Scientist: The target is a UspA domain protein from Halobacteria: MFNRILLPTDGTDAMQTVIDHAIDIASRRDAVIHILYVVDDRAFLTLQDGMKADVIAELEAEGETALEATARLFDDSDIKTTTALRKGDPADEIISYATETDVDLITMGTRRADYTENLVGSVSQSIVARADTPVLTTNLTRDDDI

The starting minibinder is: MSKRRKRLDREEFGEVIKEFEKEYGVEAEVEEDRVYLYLNVDDDGILLKVFMNNDNSIEIINLVLDIYEKKMAQ

Computed backbone of the complex, before any changes:
Amino acid sequence: MFNRILLPTDGTDAMQTVIDHAIDIASRRDAVIHILYVVDDRAFLTLQDGMKADVIAELEAEGETALEATARLFDDSDIKTTTALRKGDPADEIISYATETDVDLITMGTRRADYTENLVGSVSQSIVARADTPVLTTNLTRDDDI
Amino acid sequence: MSKRRKRLDREEFGEVIKEFEKEYGVEAEVEEDRVYLYLNVDDDGILLKVFMNNDNSIEIINLVLDIYEKKMAQ
């Protein structure tokens, strides 16, 4: 019986449709939402140690802000959430988190445009292809309501 | 046995998936131990991947199909 749902976030406000679906699923199962932000530090691995530390600290602070913002989108619900921050390759870290915490479902957003599909396709397609955990992807809603 | 729901075998799982396709008009793709369900509502696409050897798969499908029905009813 499942009760742990992983919600990777990129920190953007386009997540509302994904959040609404996560709330619906979690409320039916009394599940906890694990909100995960992955700091992609791969571009900075070759920096000198002092500069690298400063950049990573700034990215971590941005990640904590994104986690808080995403968590606030659950404030009008009774859904329990927890947040986590990881560093590394986003797809690798999401899959590892799902395995390490034994989550039952990964739910995440994708974008609809050809260019956006290619960008989201690299992370979400990788997770769909590689994860041993069930995955639900939802197209992100721009400014259109529903 | 009755304490924990018995896992469907491959053939039984495949038949359940065909019933979902027929009943809900959704597209399913079955490959080895995994199933991909594709649901489209006015360009709001949903993709669900589940596994035959996961005890939660049928329940997850039912929950997602309920979301899909709500979107179609609107």

Every structure and outcome here is a model's prediction rather than a laboratory measurement.

What happens with binder mutations V50L, E59A and L63I?

Colleague: Predicted affinity decreases sharply. Originally, E59 forms a salt bridge with target R29, while L63 lies against target F2, R28 and R29. Alanine cannot keep that bridge, but the mutant has no reliable pose, so the blame is uncertain.

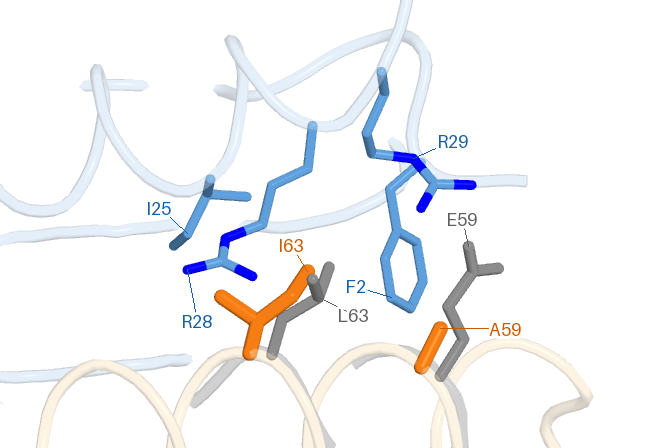
Binder L63I and E59A appear beside target F2, I25, R28 and R29, with old side chains gray, new ones orange and target residues blue. Each close-up shows one of several predicted models, with close polar atoms joined by dashes; a bond that most other predictions lack is treated as absent in the text.

Scientist: And K49Y with I60M?

Colleague: That comes out far behind the starting design, with no dependable placement. K49 hydrogen-bonds to the backbone of target V128 and A131, which tyrosine may struggle to match. Methionine could also disturb I60's fit against target F2 and P134.

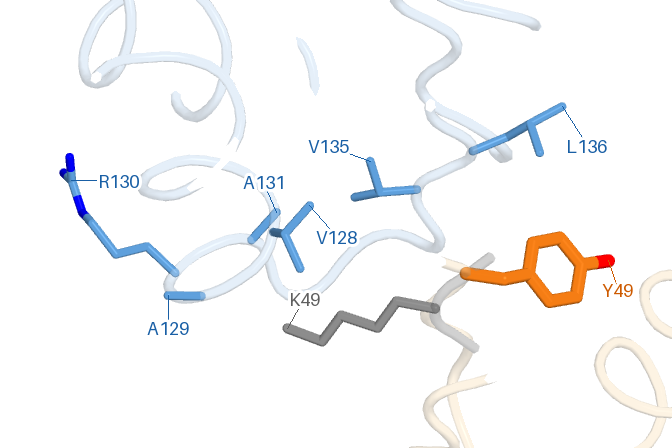
Binder K49Y is overlaid on the earlier pose near target V128, A131 and V135.

Scientist: How about D44N, N54L and V64M?

Colleague: The mutant is much less likely to bind, by the model. D44 and N54 only graze the target, whereas V64 rests on target L136. That contact disappears, the binder shifts, and E59 loses its bridge to target R29. Methionine may fit poorly, though it isn't tested alone.

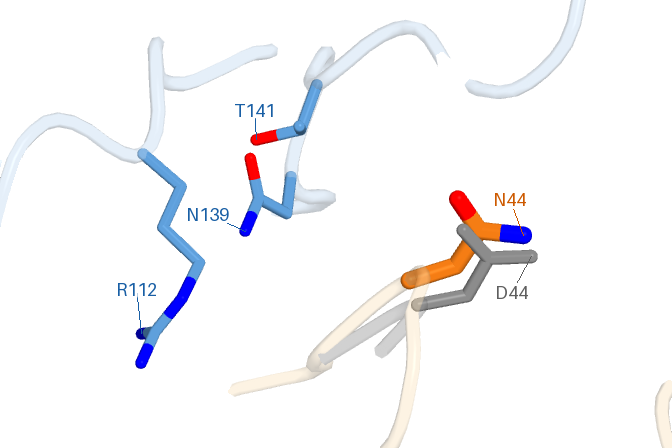
Binder D44N is shown with target R112, N139 and T141.

Scientist: What does N56R do alone?

Colleague: Predicted affinity decreases. In the binder's second helix, arginine trades a hydrogen bond to target F2's backbone for one to M1's, adding packing against M1 and a salt bridge with target D104. These seemingly favorable contacts don't explain the decline.

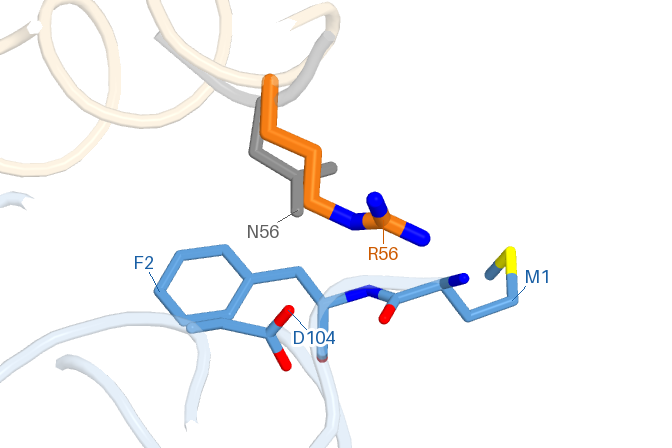
Binder N56R is shown with target M1, F2 and D104.

Scientist: And L48Y, F51W and N54F?

Colleague: They fall far behind in the prediction, without a convincing pose. On the binder's third strand, L48 meets target L136 and F51 covers target D132, T133 and P134. Larger rings may overcrowd these sites.

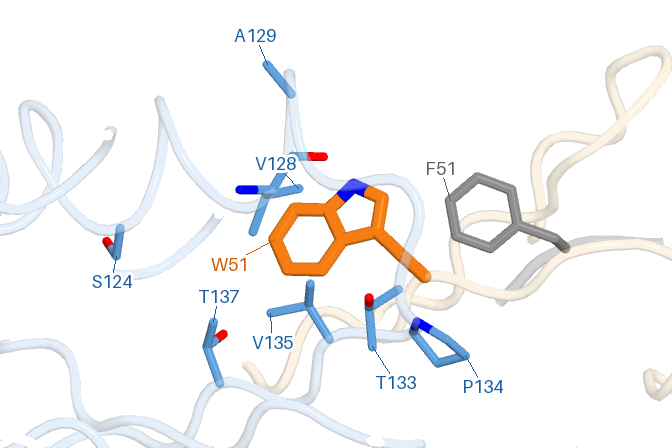
Binder F51W is overlaid on the earlier pose near target T133, P134 and V135.

Scientist: What about R34K, N56F and I67T?

Colleague: Modelled binding becomes much less likely, and placement is uncertain. Phenylalanine cannot reproduce N56's hydrogen bond to target F2, and threonine offers less nonpolar surface where I67 meets target H21, D24 and I25. Either could matter; R34 only skims the target.

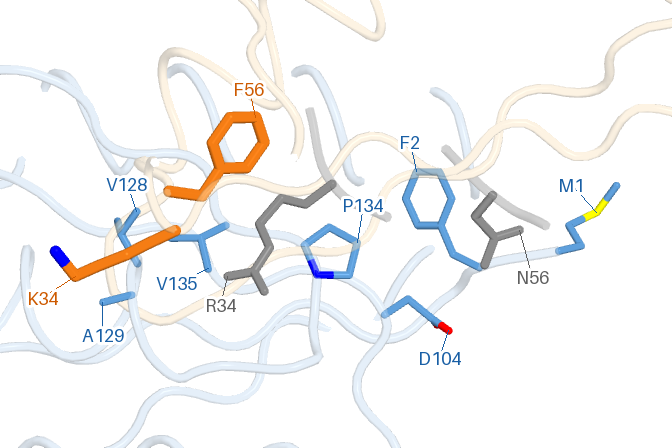
Binder N56F and R34K are overlaid on the earlier pose near target F2, D104, V128 and A129.

Scientist: How does V50F fare?

Colleague: It comes out behind in the prediction. The ring makes fuller contact with target P134, but neighboring binder F51 loses target T133 and P134, suggesting that the rings compete.

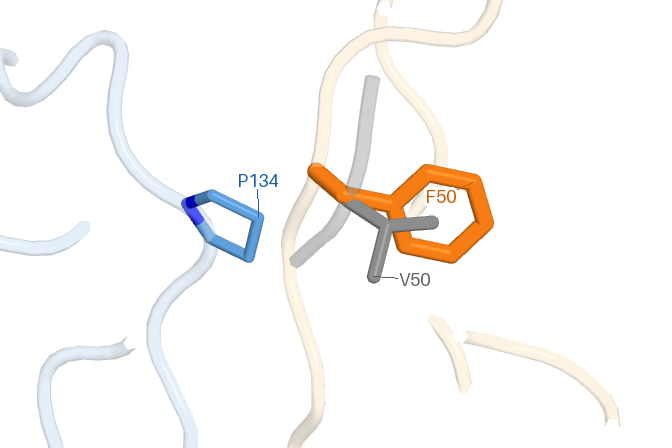
Binder V50F is shown with target P134.

Scientist: And D44S, F51I and K71L?

Colleague: Predicted affinity drops steeply. Isoleucine keeps F51's contact with target D132 but loses T133 and P134. Binder positions 44 and 71 stay marginal, so the missing ring is a plausible, unproven cause.

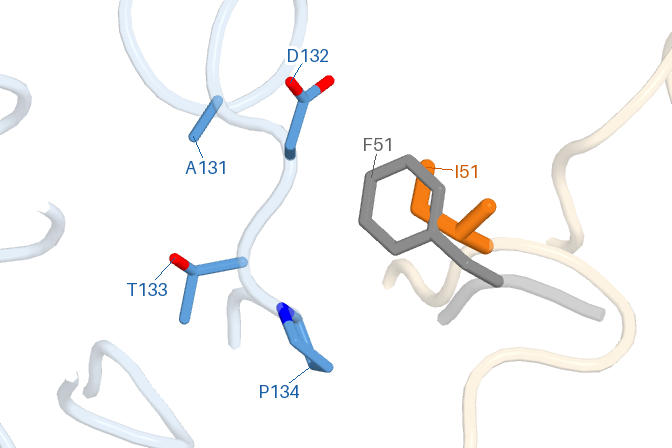
Binder F51I is shown with target A131 through P134.

Scientist: What do L47M and I67L give?

Colleague: Predicted affinity increases, making this the current lead. M47 keeps the packing against target V128 and the backbone hydrogen bond with T137. L67 retains target H21 and D24 but leaves I25, while binder I46 gains target H21. Subtle repacking may help, though neither mutation earns separate credit.

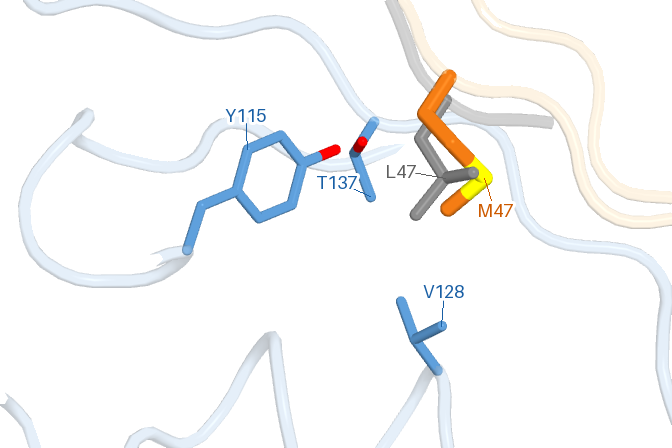
Binder L47M is shown with target Y115, V128 and T137.

Scientist: On that lead, what about K70R?

Colleague: Predicted affinity is essentially unchanged, so lysine stays. Arginine preserves the salt bridge with target D24 but sits near positively charged target R28, perhaps cancelling any benefit.

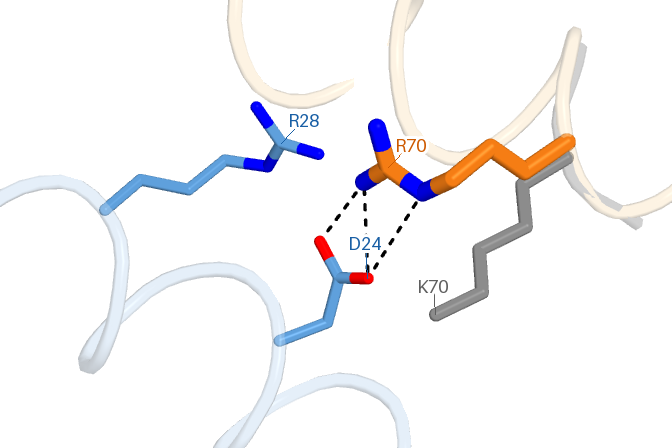
Binder K70R is shown with target D24 and R28.

Scientist: And I46T, F51E and N56L?

Colleague: The model puts them far behind and settles on no pose. Threonine may weaken I46's packing against target H21 and L136, glutamate could repel target D132, and leucine cannot keep N56's hydrogen bond, now to target D104.

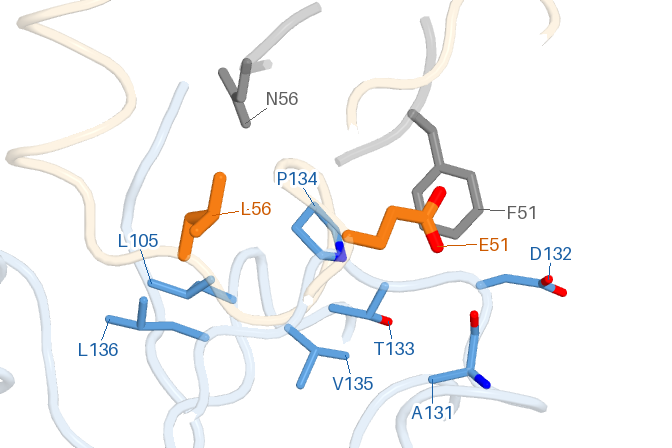
Binder F51E and N56L are overlaid on the earlier pose near target L105, D132 and P134.

Scientist: What follows from R4E, M47N and L63Q?

Colleague: Binding is predicted to be far less likely, with no trustworthy arrangement. R4 has no consistent target contact, but M47 meets target V128 and L63 meets target F2. Polar amides probably suit those nonpolar partners poorly.

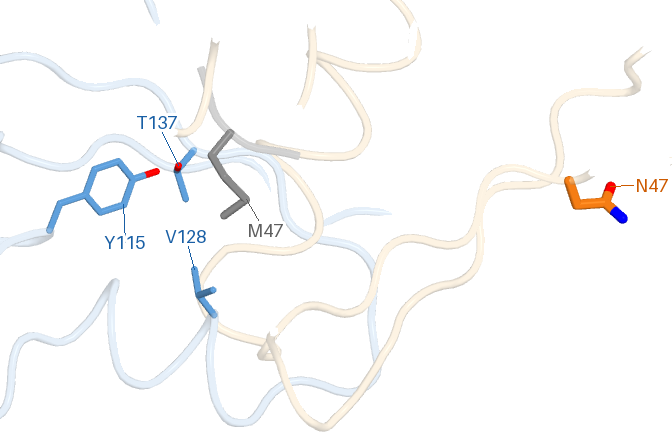
Binder M47N is overlaid on the earlier pose near target Y115, V128 and T137.

Scientist: How about K49V, V50F and N56Y?

Colleague: Predicted affinity decreases greatly. Valine keeps the backbone pairing with target V135 but lacks lysine's hydrogen bonds to target V128 and A131. F50 again gains target P134 as F51 loses it, and Y56 gives up the bond to target D104. Each loss could contribute.

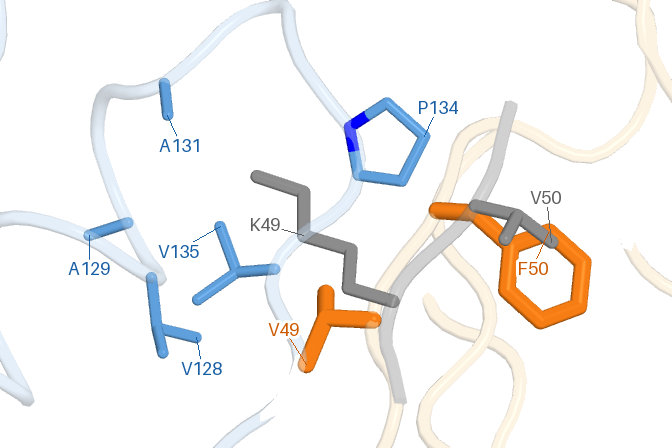
Binder K49V and V50F are shown with target V128, A131, P134 and V135.

Scientist: And I46L?

Colleague: It comes out ahead in the prediction and becomes the current lead. Leucine keeps target H21 and L136 and also reaches T138, although binder N56 slips off target F2. The side chains are equal in size, so different branching probably improves the fit.

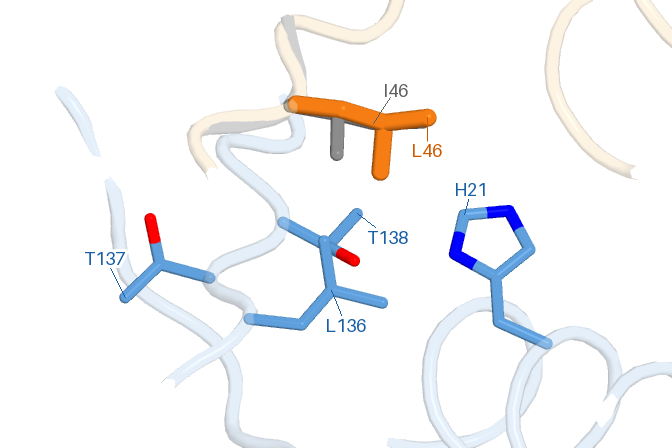
Binder I46L is shown with target H21, L136, T137 and T138.

Scientist: What does L63N do?

Colleague: Predicted affinity plunges, and no reliable pose remains. L63 nestles among target F2, I25, R28 and R29. Asparagine is similarly shaped but polar, suggesting this site needs a hydrophobic side chain.

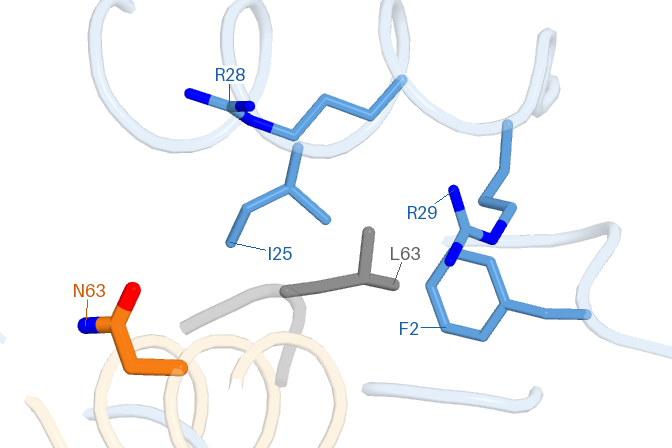
Binder L63N is overlaid on the earlier pose near target F2, I25, R28 and R29.

Scientist: And F51W alone?

Colleague: By the model, it is much less likely to bind. Tryptophan adds a hydrogen bond to target D132's backbone but abandons T133 and P134. The lost packing apparently outweighs the new bond.

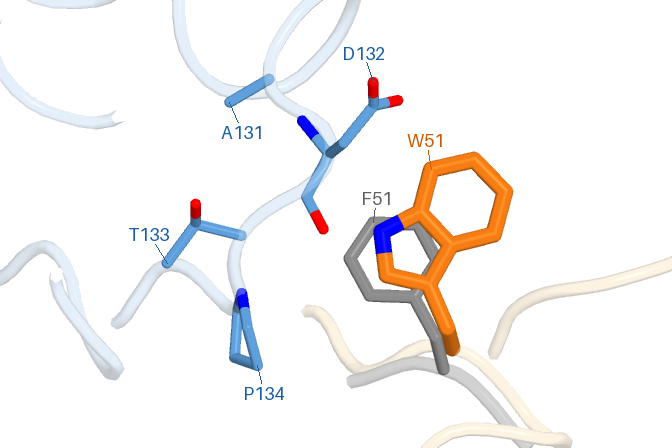
Binder F51W is shown with target A131 through P134.

Scientist: What about D43Q, N56R and K71L?

Colleague: Predicted affinity increases, and all three carry forward. R56 replaces a hydrogen bond to target D104 with a salt bridge and engages target M1 and F2. L71 stays against target H21 without lysine's hydrogen bond, Q43 remains peripheral, and binder D66 gains packing against target R28. N56R alone makes the same contacts yet sets the starting design back, so the gain may depend on its companions or the changed lead.

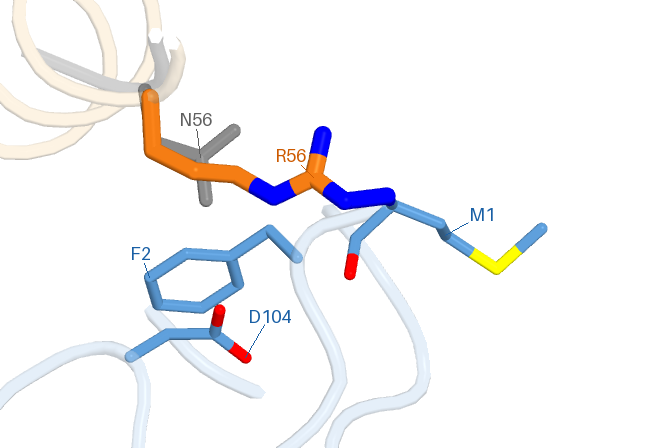
Binder N56R is shown with target M1, F2 and D104.

Scientist: Which design is best overall?

Colleague: That mutant, carrying D43Q, I46L, L47M, N56R, I67L and K71L. It comes out far ahead of the start in the prediction, with a confidently modelled interface.

Its sequence is: MSKRRKRLDREEFGEVIKEFEKEYGVEAEVEEDRVYLYLNVDQDGLMLKVFMNNDRSIEIINLVLDLYEKLMAQ

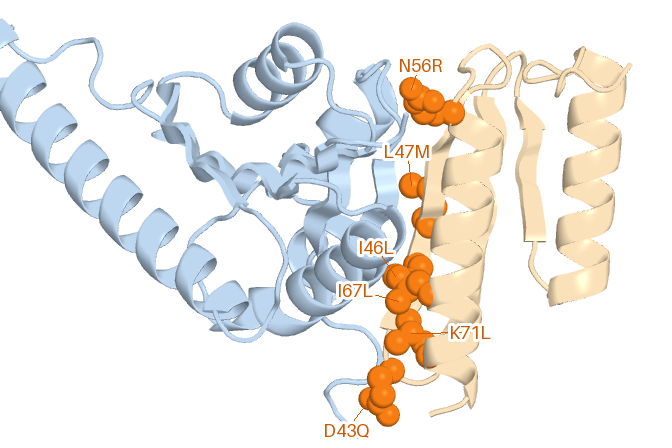
The final complex shows the target in pale blue, the binder in pale orange and side chains changed from the start as orange spheres.

Scientist: So what does this target want from a binder?

Colleague: The predictions favor a strand whose backbone at positions 45, 47 and 49 pairs with target N139, T137 and V135. Along it, they favor leucines at 46 and 48 against target L136, nonpolar methionine at 47 against target V128, lysine at 49 to reach the target backbone, and phenylalanine at 51 across target D132 to P134.

Alongside, they favor a helix with hydrophobic residues at 60, 63, 64 and 67, the evidence being clearest for L63. Binder E59, D66 and K70 border that patch with salt bridges to target R29, R28 and D24, respectively. Arginine at 56 can pair with target D104, but its value is uncertain.

The predictions disfavor a polar residue at 63, a ring at 50, and swapping out F51. Combined mutations also caution against polar residues at 46 or 47 and against replacing K49. An added hydrogen bond or salt bridge does not by itself ensure higher predicted affinity.